# A minibinder against a Fibrobacter DUF386 protein

The starting design is a 65-residue, four-helix minibinder set against a DUF386 domain-containing protein from Fibrobacter sp. Its second helix makes most of the contacts, flanked by the first helix and the loop between them, with further support from the third helix.

Target sequence: MILDSLDAMDRYTGIHPGFLAAFEYLRSIDADAFSSGKREIIGDRLFAIASITAGVGVSAVRLEAHRKYIDIQYAVSGIDNIGWRPLSRCMGRDGDYDAQRDVMFFTDVPETWFGLAPGSCAIFFPEDAHGPLGINGNLHKIVLKVSVKW

Starting binder sequence: RKLTYDEQADKVTIFSQNDDIERNFHVIKKEYAGDEEKQIEKMIDYLEKSQAEEALEFLLKLIAQ

The two are predicted to dock like this:
Amino acid sequence: MILDSLDAMDRYTGIHPGFLAAFEYLRSIDADAFSSGKREIIGDRLFAIASITAGVGVSAVRLEAHRKYIDIQYAVSGIDNIGWRPLSRCMGRDGDYDAQRDVMFFTDVPETWFGLAPGSCAIFFPEDAHGPLGINGNLHKIVLKVSVKW
Amino acid sequence: RKLTYDEQADKVTIFSQNDDIERNFHVIKKEYAGDEEKQIEKMIDYLEKSQAEEALEFLLKLIAQ
């Protein structure tokens, strides 16, 4: 996984052909005005989801992983507390992979917790099991979904 | 025929493509286990408080069918 400021994200554009467009989108928008909903940027290959949502508390955080999309998570206001564990060290499945939702859950405990502050991005690849919303307050967050198959 | 909580939550999650909405629906399911009417009430309340207007409108149309 990658954790860095949005300003530094040009370091990572060589990793995936969709990343330049994703980072430019985040820099170009009025994020405060994108409070809810879905916006297609490049069809189903790159889209953005915004929400103002309640945290679930640390004890209720579930690790998840995706197969079809890379997550770029960006905090607009509030600080998210995100659990992380490499997928290769997840041993407890919590149900089956859901192809419609592109998600698999795990019962494993996060190995690492980190804060995602406003102006920072976290990038989660399919190899990154992650659990956001380990907070008790509200969070305004934008998530970009970048198709693994470009 | 009346949709269950799980069916409503699944449809809203797929519509929104929002993993954070899904996370909150999972917590609601466990917190109000055995009380499906309360689960649905809390799902609506969550979407309202989150200002998830499109997801809420979609859900209210599902319920009205």

Nothing here is measured: all structures and outcomes are computed predictions. Every mutation is in the binder, and each mutant is compared with the reference, meaning the best design so far.

## The first helix and the following loop

Binder Asp10 forms a salt bridge with target Arg101 and lies near target Asp98. How is binding affected by D10P?

Prediction: Very negatively. The mutant has no reliable placement on the target. Proline lacks the backbone hydrogen that a helix uses for bonding, so it probably distorts the first helix.

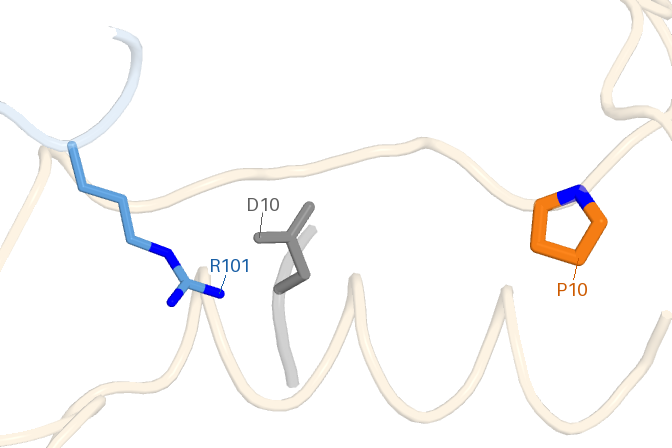
D10P is overlaid on the reference pose beside target Arg101, with the old side chain gray, the new one orange and the target blue. Here and below, any dashes link polar atoms that lie close in one sampled model; the text counts only contacts that most of the models share.

Binder Asn18 rests against target Ile49 and hydrogen-bonds to target Ser51. Can you tell me what N18Q does to affinity?

Prediction: It lowers it sharply, leaving no dependable binding mode. Glutamine keeps the amide but adds a carbon, which suggests that this loop position is sensitive to reach.

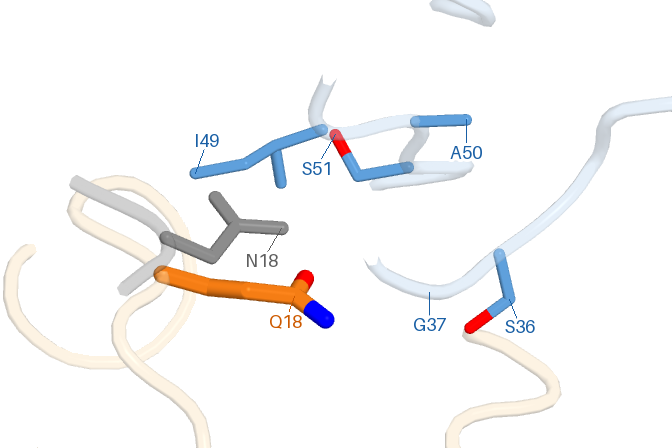
N18Q is shown with target Ser36, Gly37, Ile49, Ala50 and Ser51.

## The second helix and the edge near target Ser36

Binder Arg23 pairs with the target's Glu64, bonds to its backbone at Arg62 and His130, and lies against its Gly131, Pro132 and Leu133. What does R23E do to affinity?

Prediction: It lowers it. Binder Glu23 finds a salt bridge with target Arg62 but puts negative charge beside target Glu64, a likely source of repulsion. Binder Asn24 and Tyr46 also lose their hydrogen bonds to target Thr53.

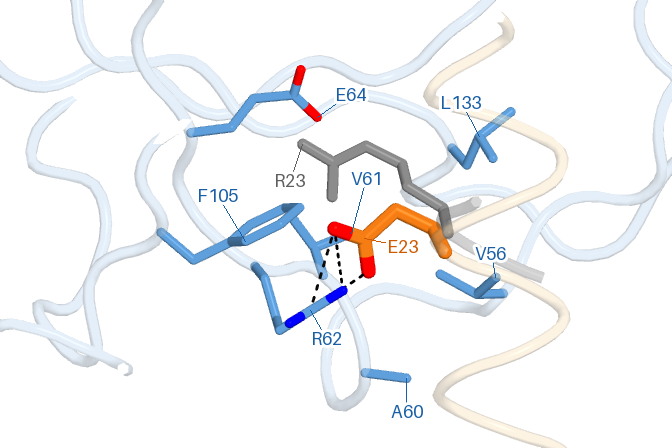
R23E is shown among target residues including Arg62, Glu64 and Leu133.

Binder Asp10 pairs with target Arg101, and binder Asp19 engages target His66 and Lys145. Binder Gln51 bonds through its backbone to target Ser36, which binder Ala52 only grazes. How is binding affected by D10A+D19Y+Q51W+A52E?

Prediction: Very negatively, and no convincing complex emerges. Removing salt bridges while adding bulky rings could be responsible, but no single mutation can be blamed.

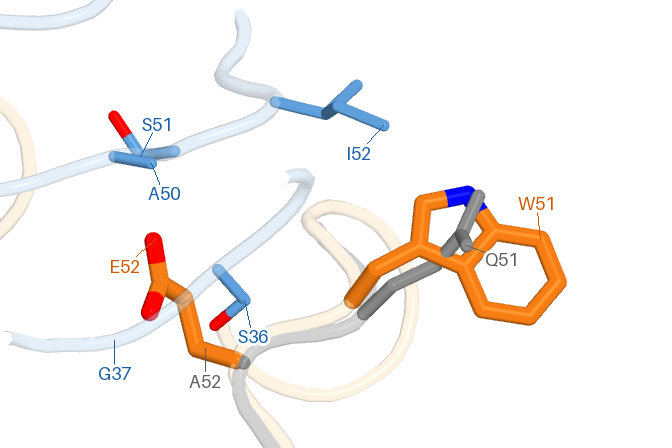
Q51W+A52E is overlaid on the reference pose near target Ser36, Gly37, Ala50, Ser51 and Ile52.

Besides engaging target His66 and Lys145, binder Asp19 sits near the target's acidic Glu64 and Asp71. Can you tell me what D19S does to affinity?

Prediction: It leaves it about unchanged, and the starting design remains the reference. Binder Ser19 hydrogen-bonds to target Glu64. That bond and reduced repulsion may offset the contacts given up.

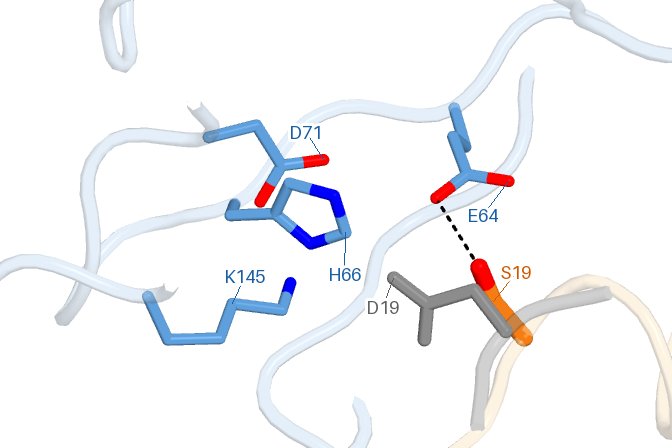
D19S is shown with target Glu64, His66, Asp71 and Lys145.

Binder Ala52, in the loop before the fourth helix, makes only glancing contact with target Ser36. What does A52N do to affinity?

Prediction: It lowers it greatly, and the binder's position becomes uncertain. So faint a contact does not explain the loss, though the loop may need a small residue to keep its shape.

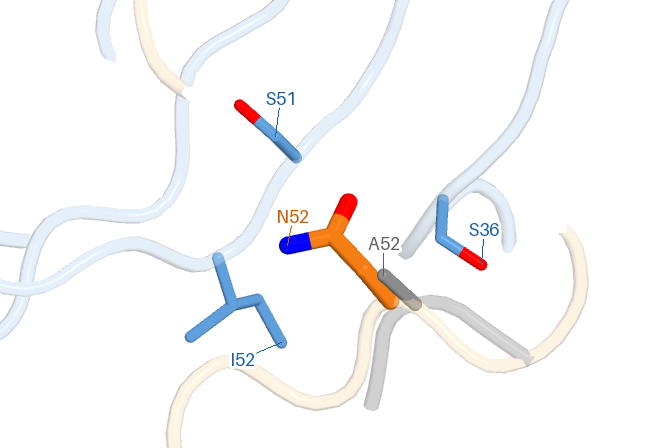
A52N is shown with target Ser36, Ser51 and Ile52.

Binder Glu53, on the fourth helix, also just brushes target Ser36. How is binding affected by E53N?

Prediction: Very negatively, with no trustworthy arrangement of the two proteins. The contacts offer no explanation, so the effect may act through the binder's own fold.

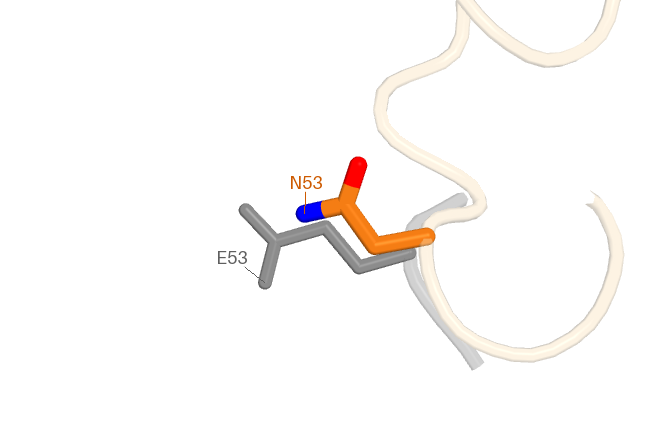
E53N is shown with no target residue close enough to draw.

Binder Gln17 touches target Lys38 and Phe47, while binder Asp20, Glu22 and Arg23 form salt bridges with target Lys141, Arg101 and Glu64, respectively. Can you tell me what Q17G+D20A+E22D+R23Q does to affinity?

Prediction: It lowers it steeply, and the mutant cannot be placed with confidence. Several central contacts are altered at once, so the result says little about any one mutation.

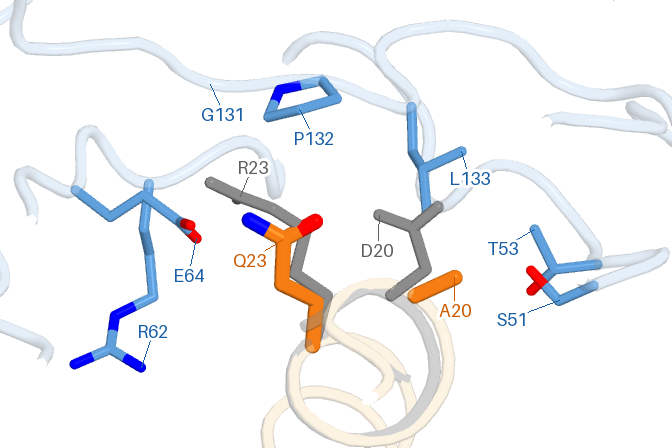
D20A+R23Q is overlaid on the reference pose near target residues including Thr53, Arg62, Glu64 and Leu133.

Binder Asn24 hydrogen-bonds to target Thr53 and the backbone of target Ala54. What does N24H do to affinity?

Prediction: It raises it, and this mutant becomes the reference. Histidine keeps both bonds and also settles against target Ala54 and Val56, while binder Asp20 gains a hydrogen bond to target Ser51. The ring probably helps by covering a nonpolar patch without sacrificing polar contacts.

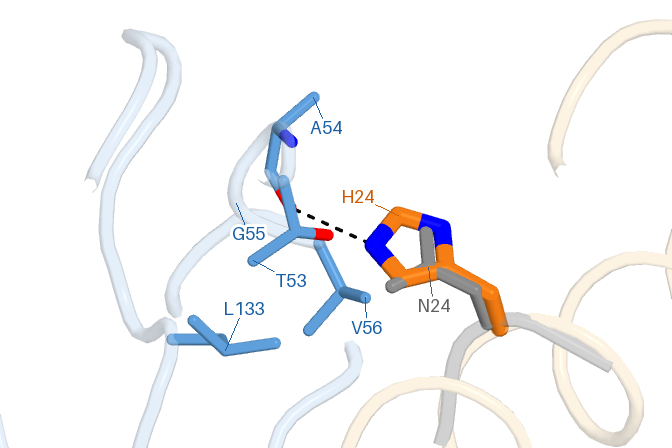
N24H is shown with target Thr53, Ala54, Gly55, Val56 and Leu133.

Binder Glu53 scarcely reaches target Ser36. How is binding affected by E53D?

Prediction: Very negatively. No clear binding mode survives, even though the charge is retained. Aspartate and asparagine are both shorter than glutamate and poorer helix formers, so either may unsettle the start of the fourth helix.

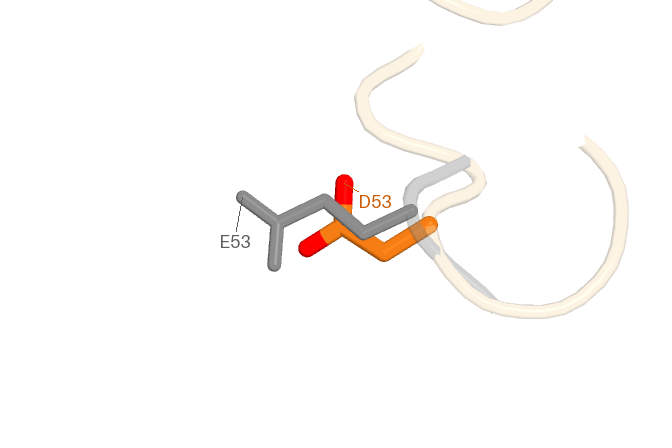
E53D is overlaid on the reference pose, with no target residue close enough to draw.

## The flanks of the interface

Binder Ile14 leans on target Gln100. Can you tell me what I14Y does to affinity?

Prediction: It lowers it greatly. The tyrosine finds no steady target contact, and the binder shifts. Binder Asp10 and His26 pick up contacts, but binder Gln17 loses its bond to target Lys38 and its contact with target Phe47, and binder Asn18 leaves target Ile49. The larger ring may not fit the original arrangement.

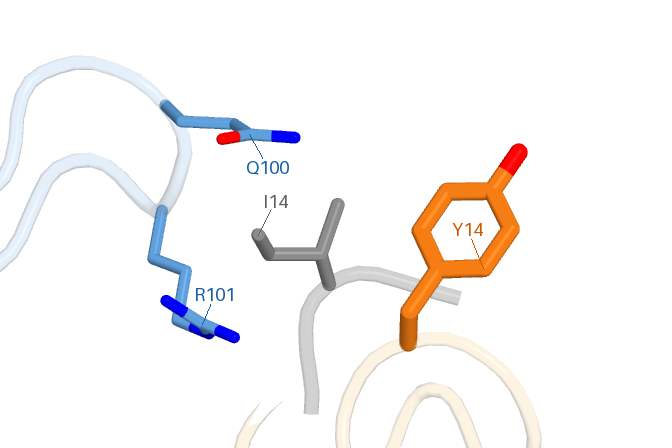
I14Y is shown with target Gln100 and Arg101.

Binder Ala52 still only skims target Ser36. What does A52N do to affinity with N24H in place?

Prediction: It lowers it sharply, again without a reliable placement. The repeat supports the idea that this loop accommodates asparagine poorly.

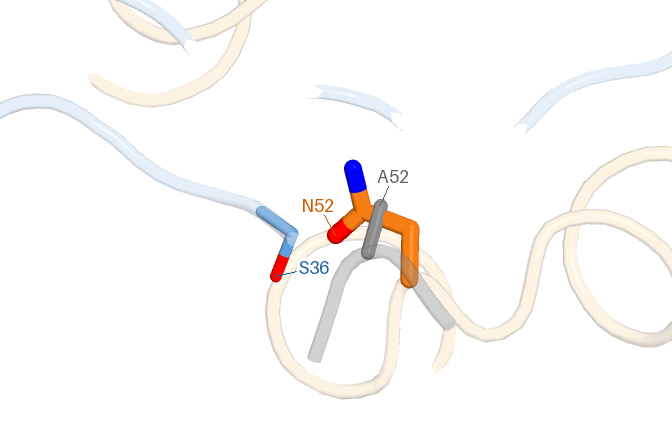
A52N is shown beside target Ser36.

## Around target Glu64 and Arg101

Binder Arg23 pairs with the target's Glu64, bonds to its backbone at Arg62 and covers its Gly131, Pro132 and Leu133. How is binding affected by R23Q?

Prediction: Positively, and R23Q joins N24H in the reference. Glutamine keeps the backbone bond and hydrogen-bonds to target Glu64, although arginine's packing is lost, as is the bond from binder Asp20 to target Ser51. The contacts do not fully explain the gain. Together with R23E, they suggest that this site wants a hydrogen-bond donor but needs no positive charge.

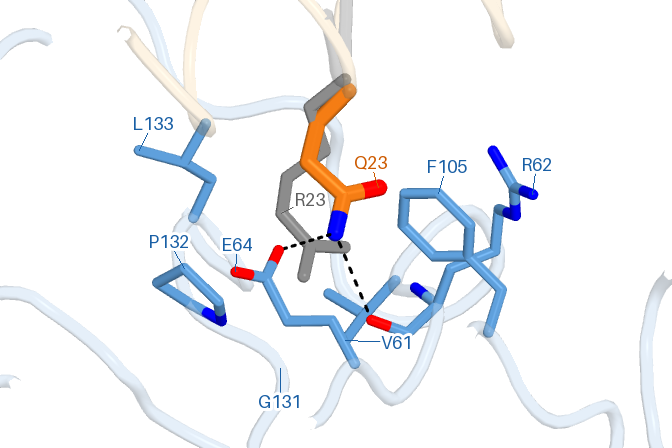
R23Q is shown among target residues including Arg62, Glu64, Pro132 and Leu133.

Binder Thr13 touches target Arg101, and binder Glu22 pairs with that arginine while resting on target Phe105. Binder Gln8 and Lys61 have no lasting target contact. Can you tell me what Q8L+T13L+E22D+K61E does to affinity?

Prediction: It raises it, and all four mutations enter the reference. Binder Leu13 lies against target Arg101, while binder Asp22 bridges target Arg62 and Arg101 and still touches target Phe105. Binder Leu8 and Glu61 make no steady target contact. Relative to the previous reference, binder Asn18 gains a bond to target Ser51, and binder Gln23 meets target Leu133. The added salt bridge may help, but the contributions cannot be separated.

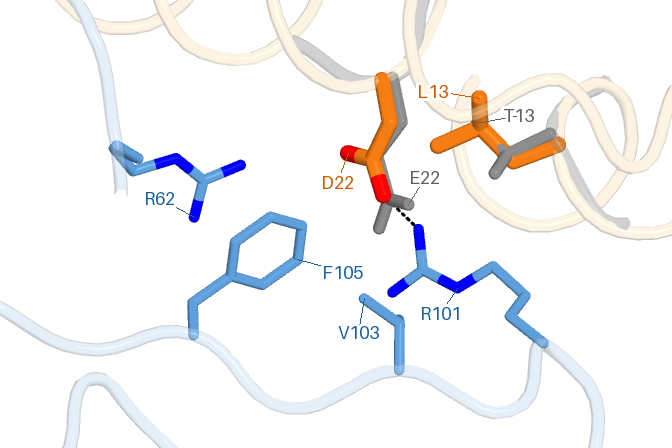
T13L+E22D is shown with target Arg62, Arg101, Val103 and Phe105.

Binder Leu13 now lies against target Arg101. What does L13H do to affinity?

Prediction: It raises it, making this mutant the reference. Histidine both touches and hydrogen-bonds to the arginine, a combination unavailable to leucine that plausibly explains the gain. Binder Asp10 also closes against that arginine, and the backbone of binder Phe15 bonds to target Lys38. In exchange, binder Asp22 loses target Arg62 and Phe105, and binder Gln23 loses target Leu133.

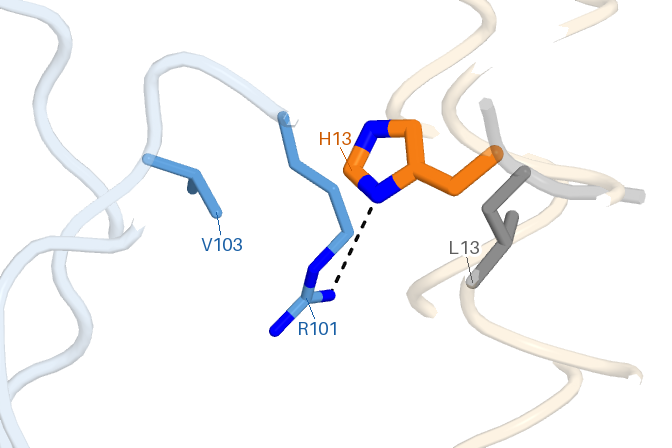
L13H is shown with target Arg101 and Val103.

Binder Asp10 still forms its salt bridge with target Arg101, close to the like charge of target Asp98. How is binding affected by D10Y?

Prediction: It isn't, really, so the reference keeps aspartate. Tyrosine hydrogen-bonds to target Asp98 and Gln100 and lies against target Asp98 and Arg101. These contacts may balance the loss of the salt bridge and of the bond from binder Phe15 to target Lys38.

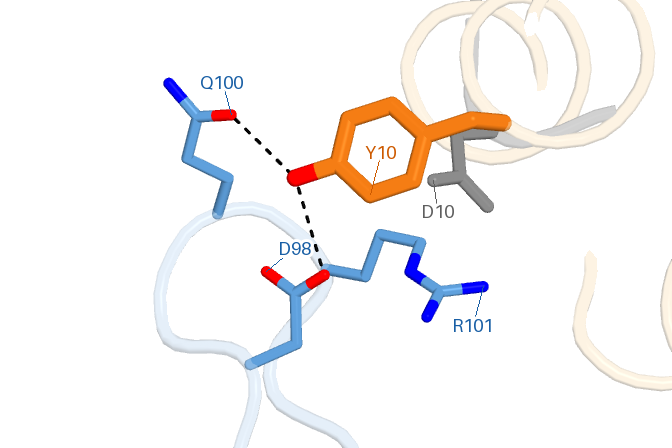
D10Y is shown with target Asp98, Gln100 and Arg101.

## The whole interface

The best design carries Q8L+T13H+E22D+R23Q+N24H+K61E. It is predicted to bind far better than the start, with a confidently modelled interface. Both E22D and R23Q also appear in a mutant that fares badly, so a poor combination need not rule out its parts.

Final binder sequence: RKLTYDELADKVHIFSQNDDIDQHFHVIKKEYAGDEEKQIEKMIDYLEKSQAEEALEFLLELIAQ

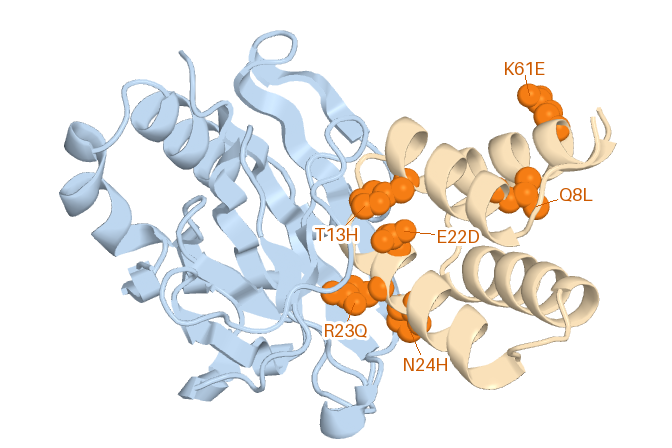
The final complex is shown with the target pale blue, the binder pale orange and the side chains that differ from the start as orange spheres.

The predictions favor a largely polar interface centered on the binder's second helix. There, a neutral amide at position 23 suits target Glu64 and the backbone of target Arg62, and histidine at 24 combines hydrogen bonding with packing along target Thr53, Ala54 and Val56. Acids at binder positions 20 and 22 pair with target Lys141 and Arg101, though neither is tested alone. On the first helix, a hydrogen-bonding ring at 13 suits target Arg101.

Binder positions 10 and 19 allow some freedom, accepting tyrosine and serine, respectively. Elsewhere in the binder, the predictions favor keeping Ile14, Asn18, Ala52 and Glu53, even though the last two hardly meet the target. They argue against proline at 10, a bulky tyrosine at 14, a longer amide at 18 and a negative charge at 23.